The target is a tail fiber assembly protein from Pseudomonadota, possibly a single domain of it. The binding site is a mostly helical surface bordered by a proline-rich loop, and the binder is a nanobody of 114 residues.

Target sequence: MPDDFDGEPGKARYDGSQWVPYADLGAAKANNQATRDTLLVVAALRIAPLQDASDLGTATDADVATLKAWKQYRVAVSRVDLSSTDIMWPIPPA

Starting nanobody: DVQLQESGGGLVQAGGSLRLSCAASGSISNFLMVGWWRQAPGKEREFVARIFDGTPKELADSVKGRFTISIDSAENTLALQMNRLKPEDTAVYYCFAFRNNAYWGQGTQVTVSS

Backbone model:
């Protein structure tokens, strides 16, 4: 459980069996938008040089596989339903 | 797991400076991205500054030339130096880190009086 949990907004709370994140839909939605936007930026930064290597004809087989994986990740992140408080964020490529 | 703790917020007059710090429980150099976001009352959380995988730092247009982001590897902290503060910079500032999961700090209040 979180060391500093006290039931305040923006912290995890105890539901009788486990610690769960704060579930105020307004606050959760705002944080989830920032999270998704940030993950999209992460994906774009990983994709850009791999796409350049592909465009220039210098991509290795590993580059091509990694590029595909990051593109799949970016699509999955873009499709996350932000209205839920129980979002399961896609796992990024290794 | 990973915990982020912001410090350094406070009240300052317009034109003044503040330095925010974010302490991480894990090695901050292991994160793919670290950065600062802020949220003003009634507004959505917005990007301020980030460092991605050791590449050039990026700052939001509204803070370019006034804010500087840096990592102190010895202290294992992420810092945001804020100069020439404006009332429009008033917000709760959140530290963010990403490797396999996204982590947010609890926030530190910055208030800039006119």
């Amino acid at each position: 459980m979180p060391d500093d949990f006290d039931g305040e907004p923006g912290k995890a709370r105890y539901d009788g069996s486990q610690w769960v994140p704060y579930a105020d839909l307004g606050a959760a939605k705002a944080n989830n938008q920032a999270t998704r936007d940030t993950l999209l930026v992460v994906a774009a930064l990983r994709i850009a040089p791999l796409q350049d290597a592909s465009d220039l004809g210098t991509a290795t087989d590993a580059d091509v596989a990694t590029l595909k994986a990051w593109k799949q990740y970016r699509v999955a992140v873009s499709r996350v339903d932000l209205s839920s408080t129980d979002i399961m964020w896609p796992i990024p490529p290794a | 797991d990973v915990q982020l703790q912001e410090s350094g917020g406070g009240l300052v007059q317009a034109g003044g400076s503040l330095r925010l710090s974010c302490a991480a429980s894990g090695s901050i150099s292991n994160f793919l991205m670290v950065g600062w976001w802020r949220q003003a009352p009634g507004k959505e959380r917005e990007f301020v500054a980030r460092i991605f995988d050791g590449t050039p730092k990026e700052l939001a247009d509204s803070v370019k030339g006034r804010f500087t982001i840096s990592i102190d590897s010895a202290e294992n902290t992420l810092a945001l130096q804020m100069n020439r503060l404006k009332p429009e910079d008033t917000a709760v500032y959140y530290c963010f880190a990403f490797r396999n999961n996204a982590y947010w700090g609890q926030g530190t209040q910055v208030t800039v009086s006119s």

Residues are numbered sequentially along each chain, not by an antibody scheme. Every structure and change in binding described here is a computational prediction, not an observation. Each step makes its substitutions in the incumbent, the best design so far, and is compared with it.

## Step 1: Position 56

Would changing proline 56 to leucine make the nanobody bind less well? No, it is predicted to bind about as well, and the starting design remains the incumbent.

In CDR2, Pro56 has no steady contact, while leucine just grazes the target's Leu45. Elsewhere, the binder's Trp37 gains packing against Ala34 and its Glu44 a hydrogen bond to Gln33, but its Asp53 loses a salt bridge to Arg46. These changes may cancel out.

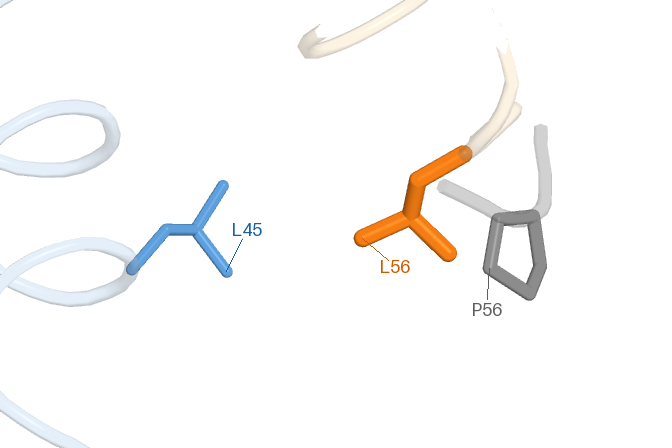
Proline 56 to leucine near the target's Leu45, with the old side chain gray, the new one orange and target residues blue. Throughout, dashed lines are the polar contacts of just the one model drawn; the text counts only contacts that most of the models share.

## Step 2: Position 103

Is tyrosine 103 to aspartate bad news for binding? Neither good nor bad, the model suggests, so it is not kept.

Neither side chain at this CDR3 position makes steady contact with the target, which probably explains why an aromatic ring can give way to a negative charge.

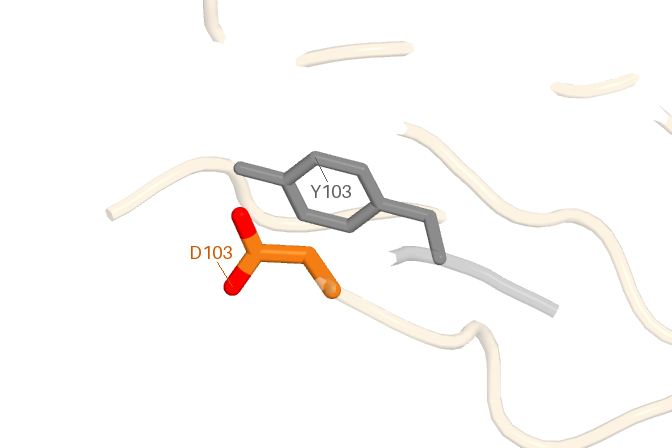
Tyrosine 103 to aspartate, with no target residue close enough to draw.

## Step 3: Position 98

After changing phenylalanine 98 to leucine, does the nanobody bind more or less avidly? Less avidly, by prediction, and phenylalanine stays.

In CDR3, Phe98 packs against the target's Leu39, Val42 and Pro92, spanning helix and loop. The variant cannot be placed reliably, so its contacts are unknown. Leucine is still hydrophobic, but may lack the ring's breadth and reach.

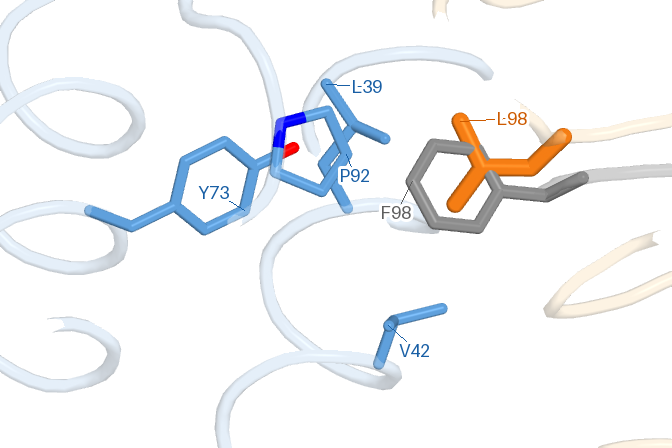
Phenylalanine 98 to leucine, with the target's Leu39, Val42, Tyr73 and Pro92.

## Step 4: Positions 52 and 96

With phenylalanine 52 to asparagine and phenylalanine 96 to tyrosine, does the binder become less sticky? Yes, it is computed to be less sticky, and both are dropped.

Phe52 in CDR2 lies against the target's Val42, Leu45 and Arg46, while Phe96 in CDR3 rests on Thr38. No dependable binding arrangement emerges for the variant. Both substitutions add polarity at packing positions, and this step cannot divide the blame.

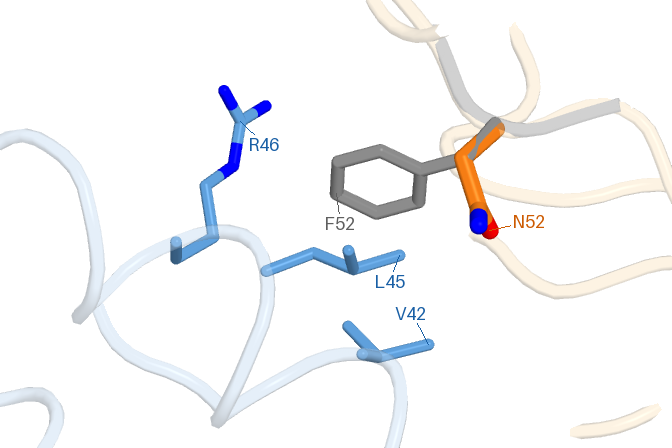
Phenylalanine 52 to asparagine, with the variant laid onto the earlier design's pose beside the target's Val42, Leu45 and Arg46.

## Step 5: Positions 52 and 100

Which binds more strongly, the incumbent or a variant with phenylalanine 52 to tyrosine and asparagine 100 to tyrosine? The incumbent is predicted to, and it stays.

Tyrosine adds a hydroxyl to the ring that covers the target's Val42, Leu45 and Arg46. It also adds bulk in CDR3, where Asn100 only brushes the target's Pro92. With the variant's placement uncertain, either substitution could be responsible.

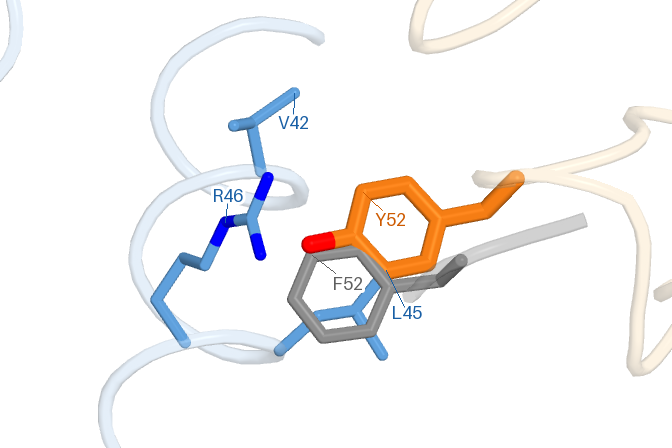
Phenylalanine 52 to tyrosine, with the target's Val42, Leu45 and Arg46.

## Step 6: Positions 32 and 102

Do leucine 32 to methionine and alanine 102 to proline strengthen the binder's hold? Yes, modelled binding improves, and this variant becomes the incumbent.

In CDR1, Leu32 packs against the target's Val42 and Arg46, whereas the longer, more flexible methionine meets Arg46 and Trp70. In CDR3, Ala102 hardly reaches the target's Thr35, whereas proline packs against both Thr35 and Trp89. The binder's Asp53 loses its salt bridge in this structure.

Each new side chain finds a tryptophan, a broad surface suited to nonpolar packing, and proline may also stiffen its loop. Neither can be credited alone.

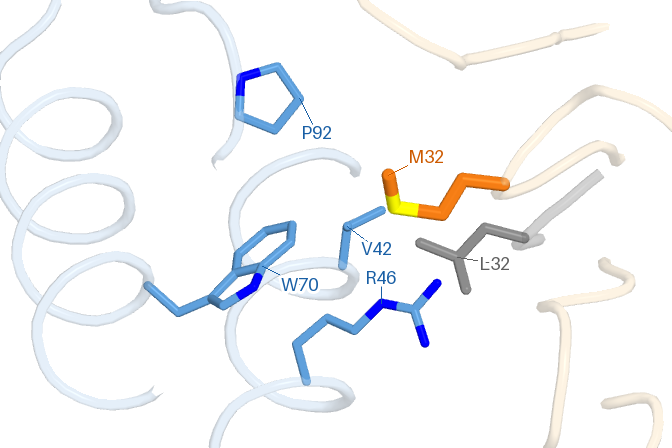
Leucine 32 to methionine, with the target's Val42, Arg46, Trp70 and Pro92.

## Step 7: Position 33

Would changing methionine 33 to leucine make the nanobody bind less well? No, it is expected to bind better, and leucine is carried forward.

Met33 in CDR1 packs against the target's Val42. Leucine keeps that contact and adds Thr38, one helical turn away. Its compact, branched shape plausibly fits more snugly against these two short side chains.

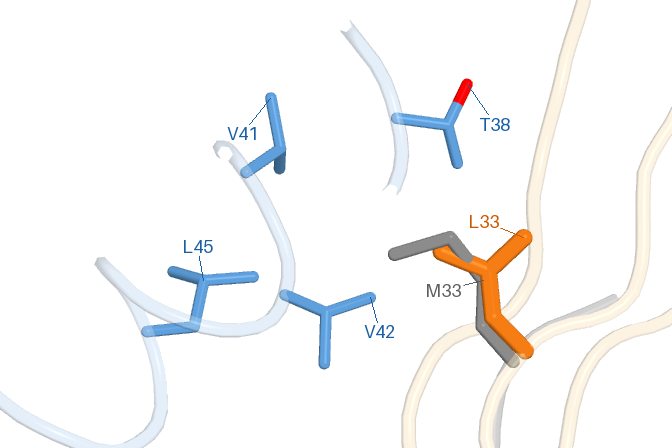
Methionine 33 to leucine, with the target's Thr38, Val41, Val42 and Leu45.

## Step 8: Position 52

Is phenylalanine 52 to asparagine, on its own, bad news for binding? Yes, the prediction is unfavorable, and the incumbent stands.

The ring's packing against the target's Val42, Leu45 and Arg46 dwindles to faint contact with the first two. The binder's Phe98 also loses Val42, though its Met32 gains Pro92 and its Phe96 gains Thr35. A small polar amide seems a poor cover for this largely hydrophobic patch.

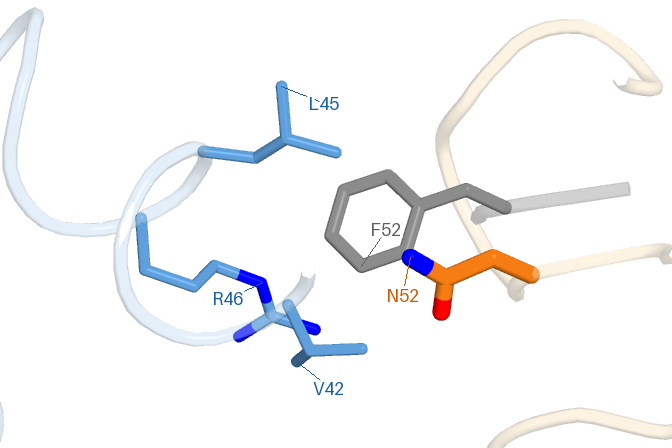
Phenylalanine 52 to asparagine, with the target's Val42, Leu45 and Arg46.

## Step 9: Position 56

After changing proline 56 to leucine in the present incumbent, does it bind more or less avidly? More avidly, the model indicates, and Leu56 is adopted.

As in step 1, leucine skims the target's Leu45 where proline has no steady contact, but this time no other contacts are gained or lost. So light a touch hardly explains the gain. The lesson is that one substitution can fare differently in different backgrounds.

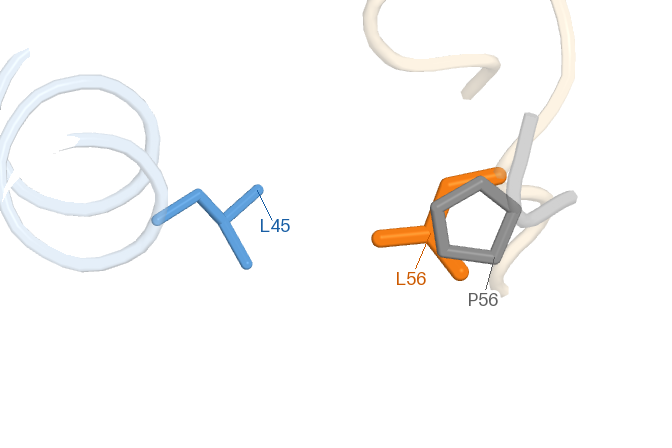
Proline 56 to leucine, beside the target's Leu45.

## Step 10: Position 53

With aspartate 53 to leucine, does the binder become less sticky? Yes, it is predicted to be less sticky, so aspartate stays.

In the incumbent, Asp53 of CDR2 again forms its salt bridge with the target's Arg46. Leucine packs against that arginine but cannot pair with its charge, and the binder's Met32 loses its own contact with Arg46. The charge pairing appears to be worth more than the new packing.

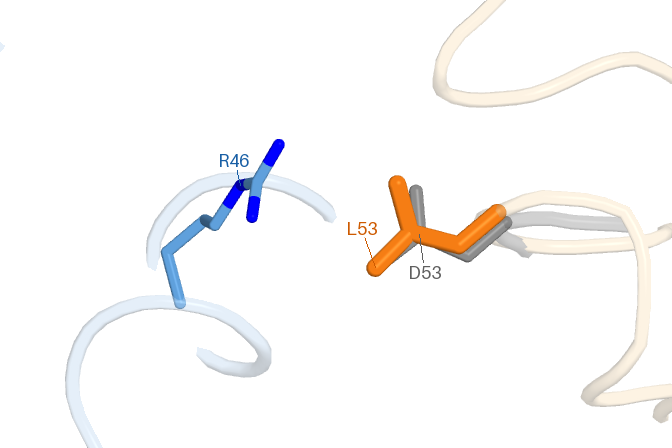
Aspartate 53 to leucine, beside the target's Arg46.

## Step 11: Position 33

Which binds more strongly, the incumbent or a variant with leucine 33 to phenylalanine? The incumbent, by a wide computed margin, and it is retained.

Both side chains pack against the target's Thr38 and Val42, so the contacts alone do not explain the drop. The rigid ring may be too bulky for a space that accepts methionine and suits leucine.

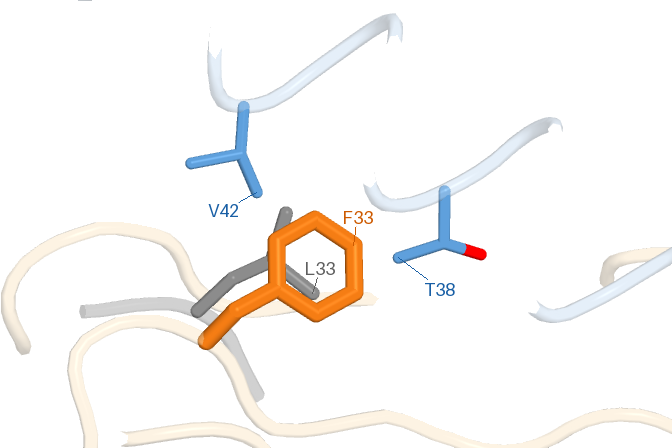
Leucine 33 to phenylalanine, with the target's Thr38 and Val42.

## Step 12: Positions 33 and 53

Do leucine 33 to threonine and aspartate 53 to glutamine strengthen the binder's hold? No, predicted binding is much weaker, and neither is kept.

The model finds no trustworthy placement for this variant. Threonine offers less nonpolar surface to the target's Thr38 and Val42, and glutamine has no charge to pair with Arg46. Either change, or both, could account for the loss.

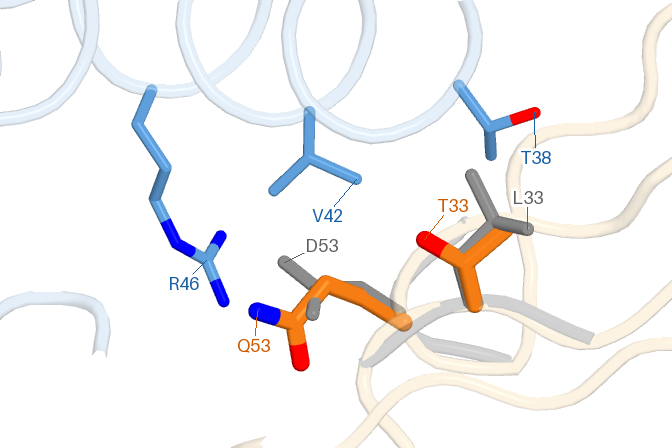
Leucine 33 to threonine and aspartate 53 to glutamine, laid onto the earlier design's pose with the target's Thr38, Val42 and Arg46.

## Step 13: Position 98

Would changing phenylalanine 98 to isoleucine make the nanobody bind less well? Yes, far less well in the model, so it is set aside.

Isoleucine keeps the target's Leu39 but loses Val42 and Pro92. The binder's Phe96 picks up Thr35, while its framework Arg45 loses Ala34. Together with step 3, this suggests that hydrophobicity is not enough without a shape that spans the site.

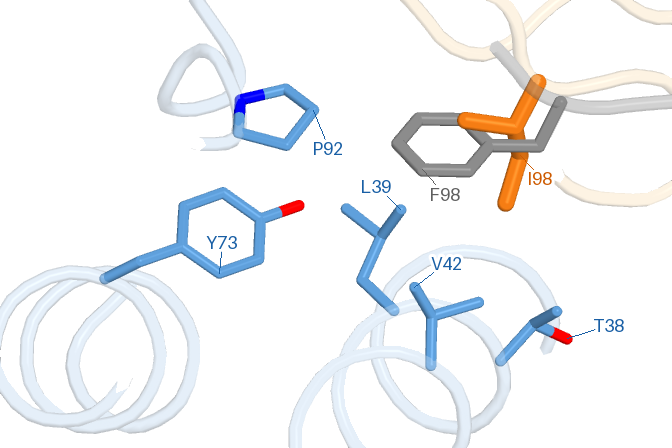
Phenylalanine 98 to isoleucine, with the target's Thr38, Leu39, Val42, Tyr73 and Pro92.

## Step 14: Position 99

Is arginine 99 to glutamate bad news for binding? Neither good nor bad, as computed, and arginine remains.

Both side chains at this CDR3 position make only glancing contact with the target's Pro92. With no salt bridge to the target made or broken, reversing the charge appears to matter little.

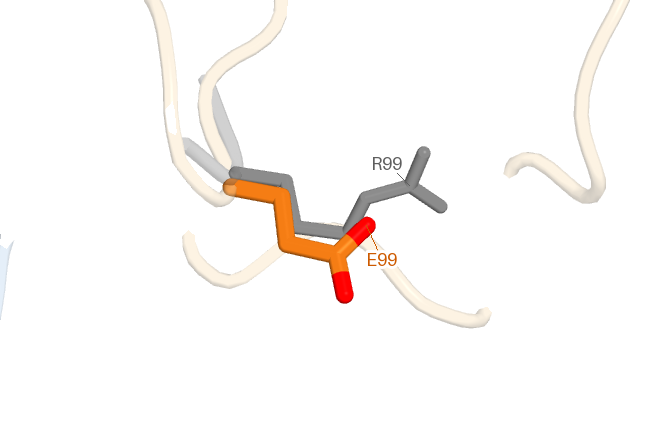
Arginine 99 to glutamate, with no target residue near enough to draw.

## Step 15: Position 98

After changing phenylalanine 98 to tyrosine, does the nanobody bind more or less avidly? Apparently neither: predicted binding is about the same, and the incumbent stays.

Tyrosine preserves the packing against the target's Leu39, Val42 and Pro92, and adds a hydrogen bond to Tyr73. That bond may only repay the cost of taking the hydroxyl out of water.

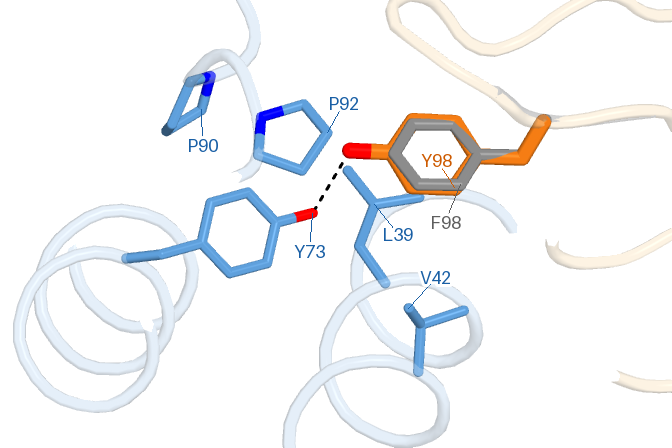
Phenylalanine 98 to tyrosine, with the target's Leu39, Val42, Tyr73, Pro90 and Pro92.

## Step 16: Positions 57 and 100

With lysine 57 to arginine and asparagine 100 to arginine, does the binder become less sticky? No, it is expected to be about equally sticky, and neither is adopted.

Position 57 in CDR2 has no steady contact before or after. At position 100, both side chains merely brush the target's Pro90, Ile91 and Pro92, whose nonpolar side chains offer arginine no charged partner.

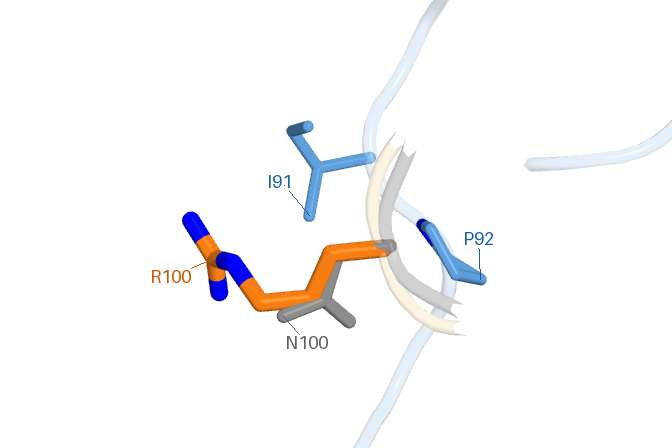
Asparagine 100 to arginine, with the target's Ile91 and Pro92.

## Step 17: Position 98

Which binds more strongly, the incumbent or a variant with phenylalanine 98 to histidine? The incumbent is predicted to be far stronger, and it stays.

Histidine still packs against the target's Leu39 and Pro92 but loses Val42. Its ring is aromatic, yet probably too small and polar to do the work of phenylalanine or tyrosine.

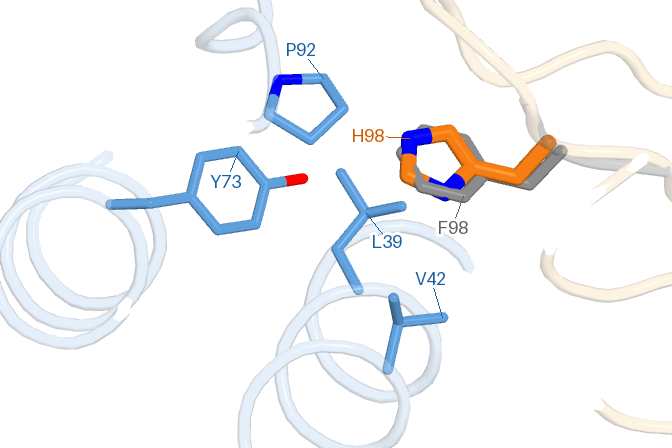
Phenylalanine 98 to histidine, with the target's Leu39, Val42, Tyr73 and Pro92.

## What this target wants

The best design is the one from step 9, carrying leucine 32 to methionine, methionine 33 to leucine, proline 56 to leucine and alanine 102 to proline. It is predicted to bind far better than the start, with moderate confidence in its modelled interface.

Final nanobody: DVQLQESGGGLVQAGGSLRLSCAASGSISNFMLVGWWRQAPGKEREFVARIFDGTLKELADSVKGRFTISIDSAENTLALQMNRLKPEDTAVYYCFAFRNNPYWGQGTQVTVSS

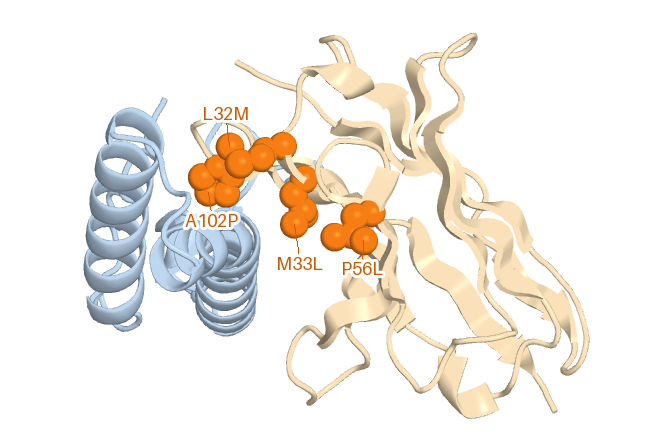
The whole final complex, with the target pale blue, the binder pale orange and side chains that differ from the start as orange spheres.

The predictions favor well-fitted nonpolar packing around the target's Val42. On the binder, that means a six-membered aromatic ring at 98, phenylalanine at 52 and leucine at 33, with aspartate at 53 to pair with the target's Arg46. They also favor Met32 and Pro102, tested only together, which reach the target's Trp70 and Trp89. Leu56 helps in the later background, for unclear reasons.

The binder's Trp37 and Phe96 rest on the target's Thr38, and its Arg45 and Trp104 pack against Asn31 and Ala34, with Trp104 also hydrogen-bonding to Asn31 and Thr35. None of these four is tested alone. The substitutions at binder positions 57, 99, 100 and 103 offer no predicted gain.

The predictions argue against leucine, isoleucine or histidine at 98, a small polar residue at 52, a bulky ring at 33, and trading the charge at 53 for hydrophobic contact.